Biochemist: This site on the bacterial S23 ribosomal protein mixes aromatic and aliphatic side chains with lysines and exposed backbone. How does a minibinder cover the greasy parts while satisfying the polar ones?

The target sequence is: MSKVERFEDLIAWQKARILTKDIYQVTQQGAFARDFGLSGQIQRAAVSIMSNIAEGFERSYLGEFHQFLSIAKSSCAELRSQLYIALDVGYLDKVKFNQLLNQAE

The starting minibinder is: MRRPTAAERIAELEARGARLRAEESGFTPEEEILLDALDEILEEHRREVEAGEPPVFIVLDALGEIIEALRARRRQ

Computed backbone of the complex, before any changes:
């Protein structure tokens, strides 16, 4: 069994990292890349999930753990909402939308 | 294999925390703060799920990993 010593060891953080990479990939293609407002917002939401999991882990013994994980939770909701927008305006097909939505759960 | 519901995942995490508290002793003040925060987050998440809010499995997975890390550290 792997020992969790650093935030990089958290599988939850590793999944958030993959989600962020996939968000940057889709937001750098086609019409999505040219929508600077939405692409920037969805990128920031993905980064927020990833960074707040790391911060929550790093501050777990300082009483700030709850705060950072609450922000990560809110950022997941924000990202899911933005994925629906990207689907509705045609930046994502259904297959990619469902993939990203499942990753953000 | 069927994925657990949010309620099932929360209950499983609550049981892990309870077993850790029951089977271990001599928690440092820092460990007690962490355990209390884990309980608070799980209780909040339970209320949100009962109120119909979507579950956030990424956060529940992170909590599970942190509980296991605490357990593993104490076995050394």

Structural biologist: Mainly through its second and third helices, which lay nonpolar residues against target Phe65 and offer carboxylates to target Lys15 and Lys73. The structures and outcomes are all model predictions, untested by experiment. Each variant is built on and compared with the reference, meaning the best design so far.

Biochemist: Does the variant with Arg73 to Leu and Gln76 to Glu lose affinity?

Structural biologist: Yes, predicted affinity is lost. In the reference, binder Arg73 on helix 3 lies against target Tyr61 and hydrogen-bonds to it, while terminal Gln76 grazes target Lys3. Leucine cannot make that bond, but the variant cannot be placed reliably, and neither replacement can be blamed alone.

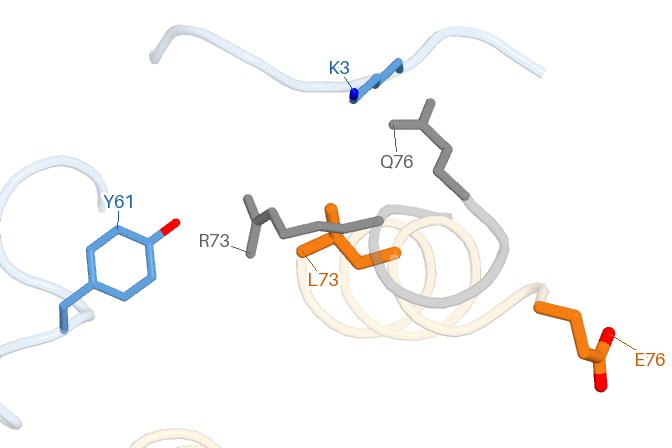
Arg73 to Leu and Gln76 to Glu near target Lys3 and Tyr61, with old side chains gray, new ones orange and target residues blue. In every panel, a dashed line is a polar contact in that particular model; the text follows the consensus of the predictions, so the two can differ.

Biochemist: Does Ile58 to Asn with Leu70 to Tyr hold the target more tightly?

Structural biologist: Seemingly not; the modelled grip loosens. On helix 3, Ile58 meets target Ala104 and shares a backbone hydrogen bond with target Glu105, while Leu70 brushes target Tyr61. Asparagine may suit a packing position poorly, but the pair yields no dependable structure to check.

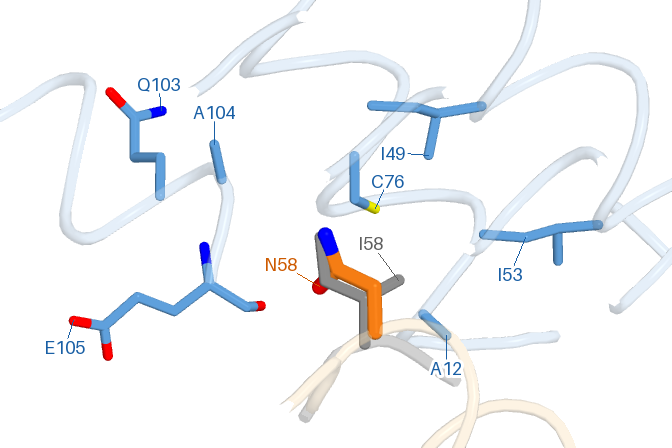
Ile58 to Asn, with target residues including Ala12, Ala104 and Glu105.

Biochemist: Is Ile41 to Leu a help, a hindrance, or neither?

Structural biologist: A predicted help, and it becomes the reference. This helix 2 residue keeps target Phe65 and His66 and adds Leu69. Moving the branch away from the backbone probably improves its fit. Binder Ala37 and Glu40 also settle against that patch, though binder Arg73 loses its packing against target Tyr61.

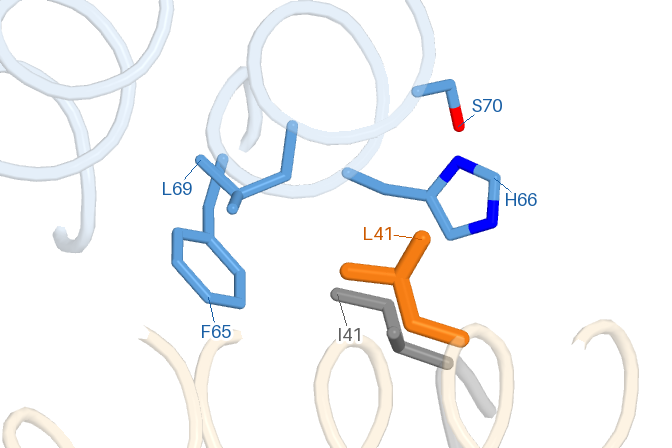
Ile41 to Leu beside target Phe65, His66, Leu69 and Ser70.

Biochemist: Is Asp61 to Glu predicted to strengthen or weaken binding?

Structural biologist: Predicted to strengthen it, so it is carried forward too. On helix 3, either acid forms a salt bridge with target Lys15, but glutamate also rests against Ile11, Ala12 and the lysine itself. The extra methylene seems to add packing without sacrificing the charge pair. Binder Glu40, meanwhile, leaves target His66.

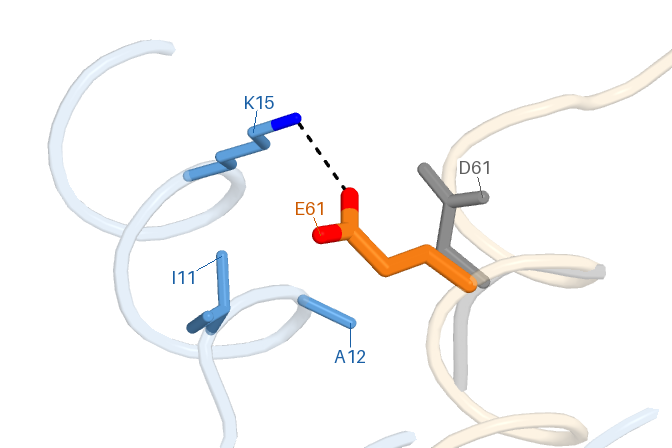
Asp61 to Glu beside target Ile11, Ala12 and Lys15.

Biochemist: How does Arg3 to Lys compare with the reference?

Structural biologist: It matches it closely in computed affinity and is not kept. In the N-terminal loop, arginine forms a salt bridge with target Glu105, whereas lysine only skims target Asn102. That bridge apparently contributes little.

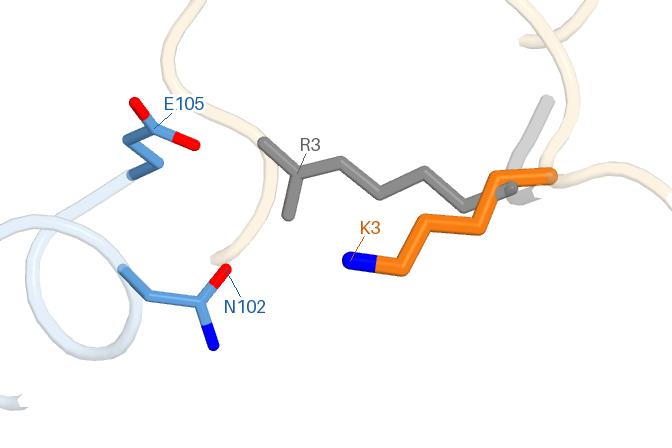
Arg3 to Lys near target Asn102 and Glu105.

Biochemist: Characterise the binding outcome of Glu30 to Arg.

Structural biologist: Impaired binding, by prediction. Both side chains lean on target Tyr61 from helix 2, and binder Leu63 gains contact with target Leu69, so the contacts do not explain the decline. The charge reversal may matter.

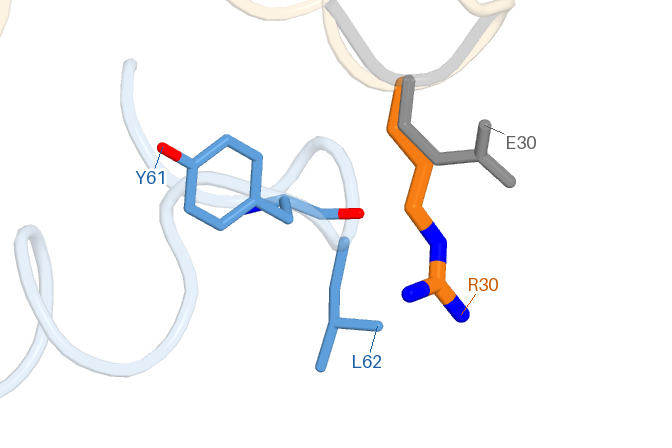
Glu30 to Arg beside target Tyr61 and Leu62.

Biochemist: Does the Glu30 to Leu variant lose affinity?

Structural biologist: Yes, a large loss is predicted. Leucine still meets target Tyr61, and the same Leu63 contact appears. Touching the ring seems insufficient; glutamate may offer favorable electrostatics or stabilise the start of its helix.

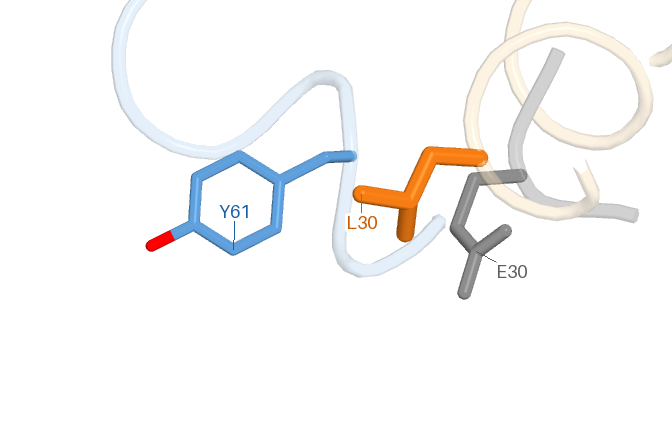
Glu30 to Leu beside target Tyr61.

Biochemist: Does Arg3 to Asn with Glu61 to Ala hold on more tightly?

Structural biologist: Seemingly not; the computed grip loosens greatly. The salt bridges to target Glu105 and Lys15 both vanish. Asn3 finds no lasting partner, and Ala61 scarcely reaches target Ala12. Since the Arg3 bridge looks dispensable, I suspect position 61, though this pair does not isolate it.

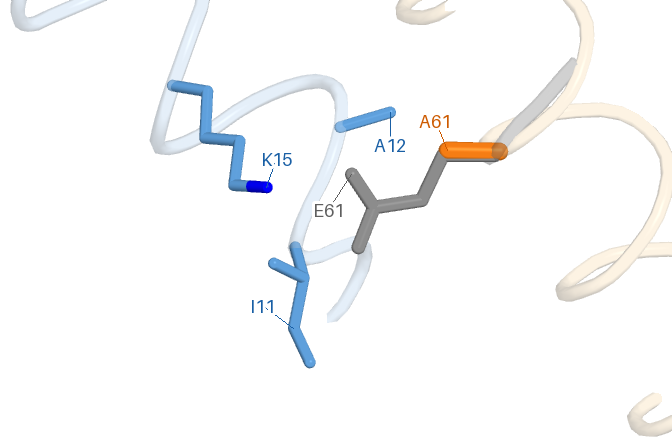
Glu61 to Ala beside target Ile11, Ala12 and Lys15.

Biochemist: What is your verdict on Leu41 to Val?

Structural biologist: A major hindrance in the model. Valine retains target Phe65 and His66 but misses Leu69, which binder Leu63 now contacts instead. Valine and isoleucine both branch next to the backbone and both trail leucine, suggesting that reach and shape matter here.

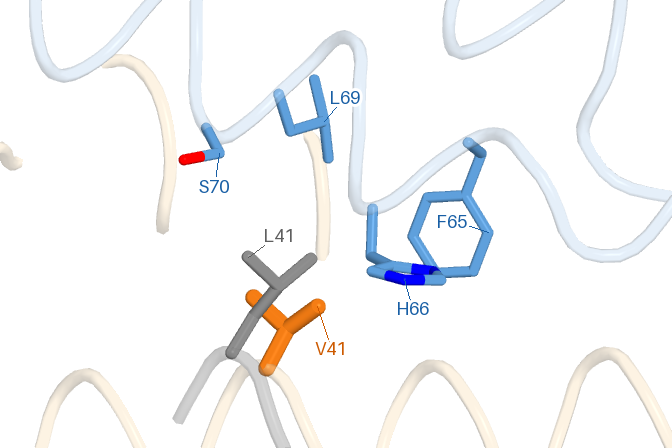
Leu41 to Val beside target Phe65, His66, Leu69 and Ser70.

Biochemist: Is Val56 to Leu expected to strengthen or weaken binding?

Structural biologist: Expected to weaken it sharply. This loop valine fits against target Lys73 and Cys76; leucine keeps only Lys73, and binder Val59 loses target Ala72. The larger side chain may disturb how the loop and adjoining helix sit.

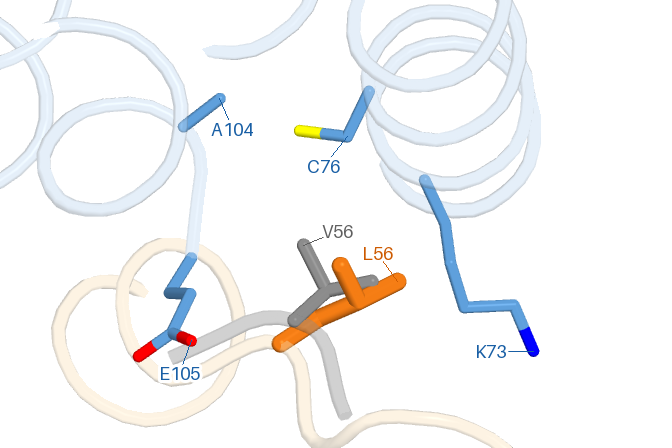
Val56 to Leu near target Lys73, Cys76, Ala104 and Glu105.

Biochemist: How does Glu30 to Asp with Glu61 to Tyr compare?

Structural biologist: It falls far short of the reference in predicted affinity. Asp30 still contacts target Tyr61. The binder's new tyrosine covers target Ile11 and Ala12 but gives up the salt bridge and packing with Lys15. That is a plausible cause, although shortening residue 30 may contribute.

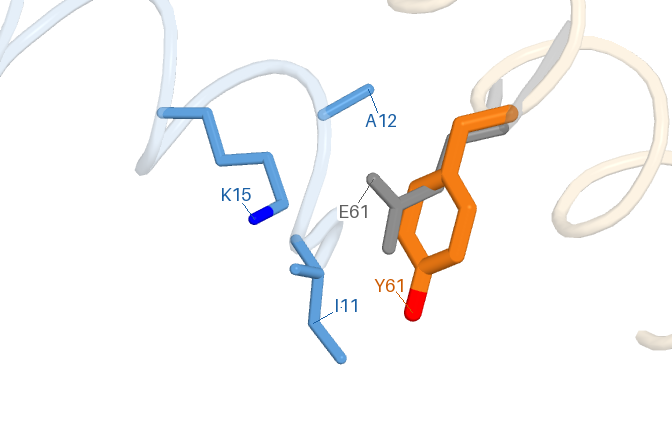
Glu61 to Tyr beside target Ile11, Ala12 and Lys15.

Biochemist: Characterise the outcome of Phe57 to Met.

Structural biologist: Severely impaired binding, as modelled. Both helix 3 residues lie against target Glu105, so the contacts leave this unexplained. A rigid ring may support the local structure better than a flexible thioether chain.

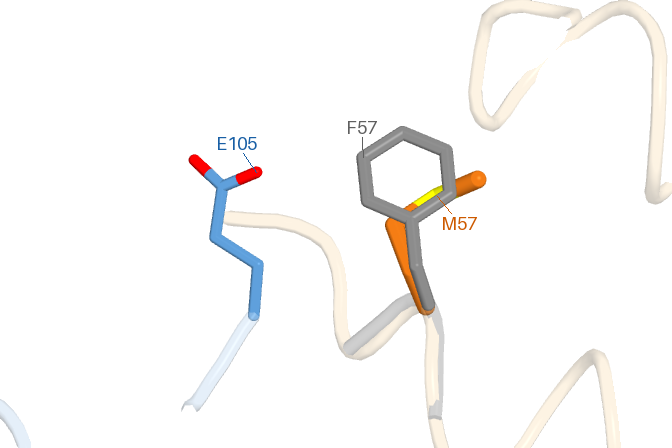
Phe57 to Met beside target Glu105.

Biochemist: Does the Ile58 to Phe variant lose affinity?

Structural biologist: Yes, computed affinity drops. In the current reference, Ile58 nestles against target Ala12, Lys15 and Ala16. Phenylalanine leaves Ala12 and spreads to Leu19, Cys76, Gln103 and Ala104, but the backbone hydrogen bond to target Glu105 disappears. Binder Val59 also loses target Ala72, while binder Glu68 gains target Met1. The ring's bulk probably displaces the backbone, outweighing the broader contact.

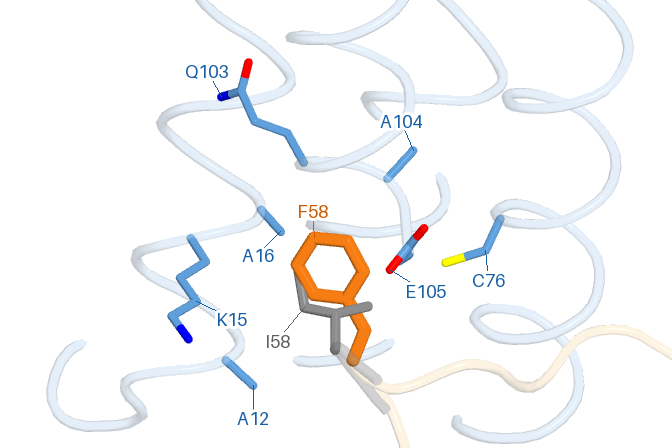
Ile58 to Phe among target residues including Ala12, Lys15, Ala16 and Glu105.

Biochemist: Does Glu65 to Met hold the target more tightly?

Structural biologist: Seemingly not; its predicted grip is far looser. From helix 3, glutamate touches target Leu10 and Ile11 and hydrogen-bonds to the backbone of Ile11 and Ala12. A carboxylate suits the free amide groups at a helix's beginning, and methionine is presumably a poor substitute, though this variant's placement is uncertain.

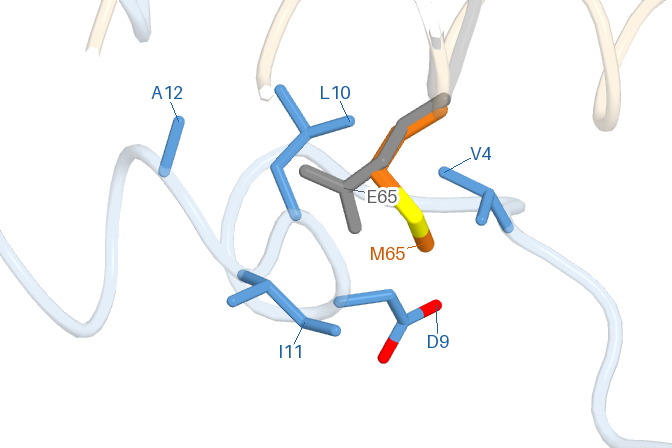
Glu65 to Met near target Val4, Asp9, Leu10, Ile11 and Ala12.

Biochemist: Is Pro54 to Ile a help, a hindrance, or neither?

Structural biologist: A large predicted hindrance. The loop proline rests on target Arg80, which isoleucine hardly reaches. Farther away, binder Glu44 loses its hydrogen bond to target His66, and binder Glu61 slips off target Ile11 and Ala12. Proline's rigidity may help position both helices.

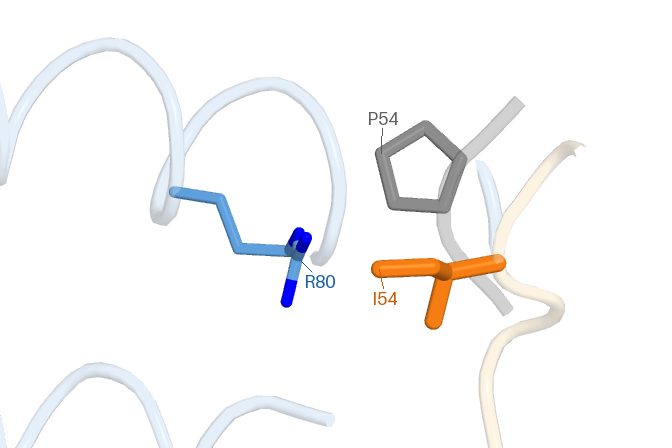
Pro54 to Ile beside target Arg80.

Biochemist: Is Glu48 to Asn predicted to strengthen or weaken binding?

Structural biologist: Predicted to weaken it. The helix 2 glutamate forms a salt bridge with target Lys73, while the shorter, neutral asparagine makes only glancing contact. The missing charge pair is the likely cost.

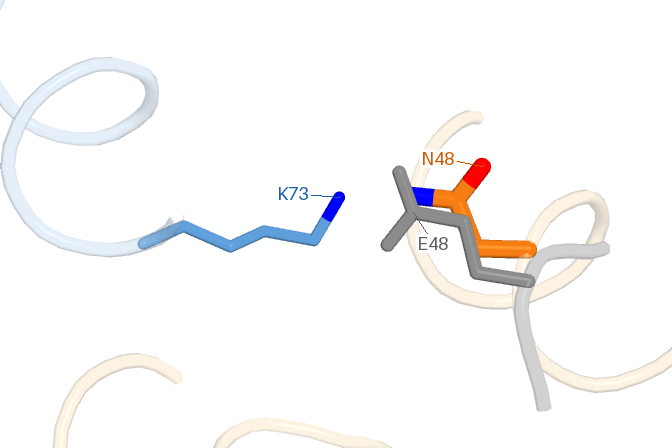
Glu48 to Asn beside target Lys73.

Biochemist: How does Ile33 to Arg with Leu38 to Ile compare?

Structural biologist: It outperforms the reference in modelled affinity, and both helix 2 replacements are kept. Residue 33 trades a faint contact with target Gly63 for one with Tyr61, and residue 38 stays on target Phe65. Arginine may suit the interface's edge, or isoleucine may fit the ring better; the contacts do not settle it.

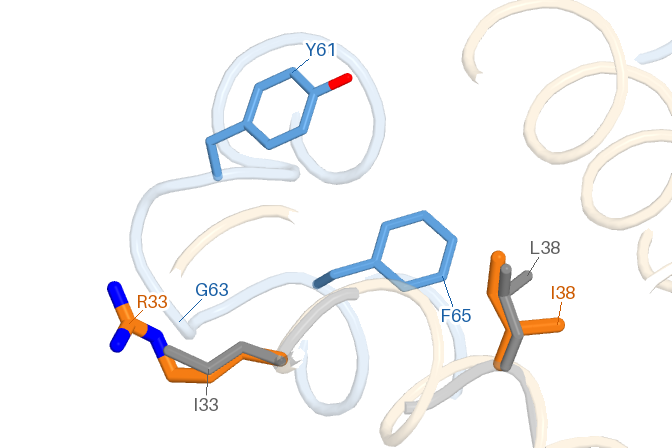
Leu38 to Ile and Ile33 to Arg near target Tyr61, Gly63 and Phe65.

Biochemist: Does Glu31 to Ile with Leu70 to Met lose affinity?

Structural biologist: Yes, predicted affinity falls steeply. Both original residues brush target Tyr61. Ile31, on helix 2, has no stable target contact, while Met70 reaches target Ser60. Packing shifts nearby: binder Leu34 loses target Tyr61, binder Ile66 moves from target Phe65 to Phe57, and binder Ala37 picks up Phe65. That rearrangement may be costly, but it cannot be assigned to either replacement.

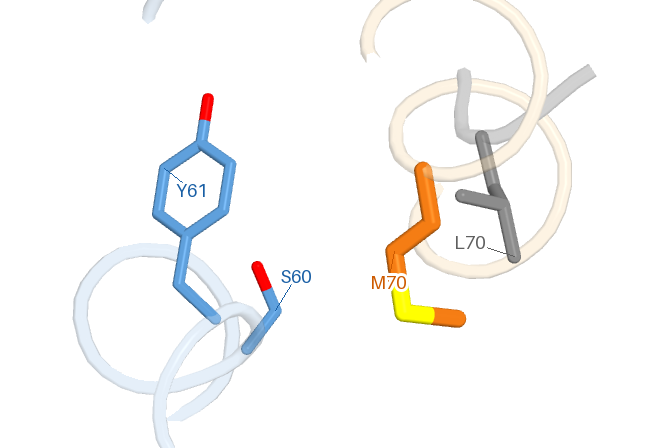
Leu70 to Met beside target Ser60 and Tyr61.

Biochemist: Does Pro55 to Phe hold on more tightly?

Structural biologist: Seemingly not; the modelled grip loosens greatly. This loop proline only grazes target Arg80, yet phenylalanine finds no consistent partner, and neighboring Pro54 loses its own packing against Arg80. Pro55 probably matters by shaping the loop.

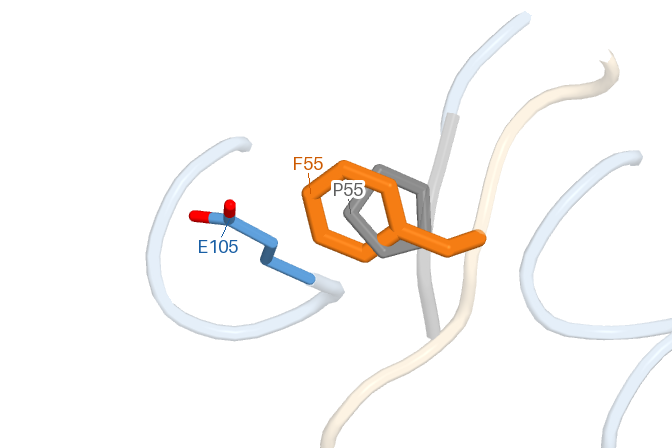
Pro55 to Phe, shown with target Glu105.

Biochemist: Which design ranks highest overall?

Structural biologist: The one combining Ile41 to Leu, Asp61 to Glu, Ile33 to Arg and Leu38 to Ile. Its predicted binding is far better than the starting design's, and its interface is modelled with confidence.

Its sequence is: MRRPTAAERIAELEARGARLRAEESGFTPEEERLLDAIDELLEEHRREVEAGEPPVFIVLEALGEIIEALRARRRQ

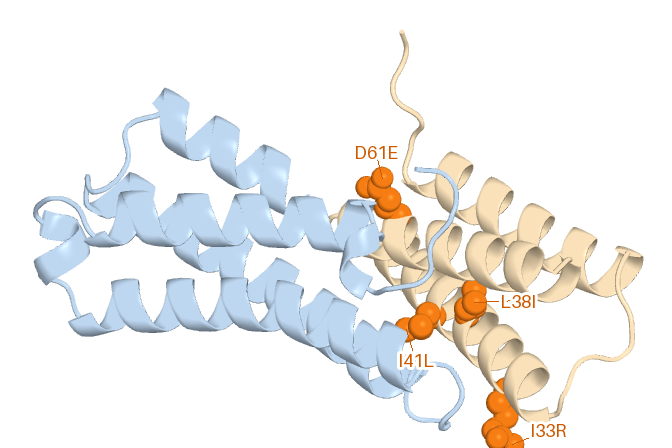
The whole complex, with the target pale blue, the binder pale orange and side chains differing from the start as orange spheres.

Biochemist: What, then, does this target want from a binder?

Structural biologist: The predictions favor closely fitted aliphatic side chains around target Phe65, supplied by binder Leu34, Ile38, Leu41, Leu63 and Ile66. Position 41 does best with leucine, which reaches target Leu69. Around that core they favor glutamates: binder Glu61 for target Lys15, Glu48 for target Lys73, and Glu65 for the backbone of target Ile11 and Ala12. Binder Glu30 and Phe57 are also preferred, for less clear reasons.

They favor keeping the binder's loop prolines, Pro54 and Pro55, and avoiding extra bulk at Val56 and Ile58, where the latter's backbone bonds to target Glu105. They also argue against trading those glutamates for neutral residues. Touching more of this surface does not appear to help when it costs a well-placed polar interaction.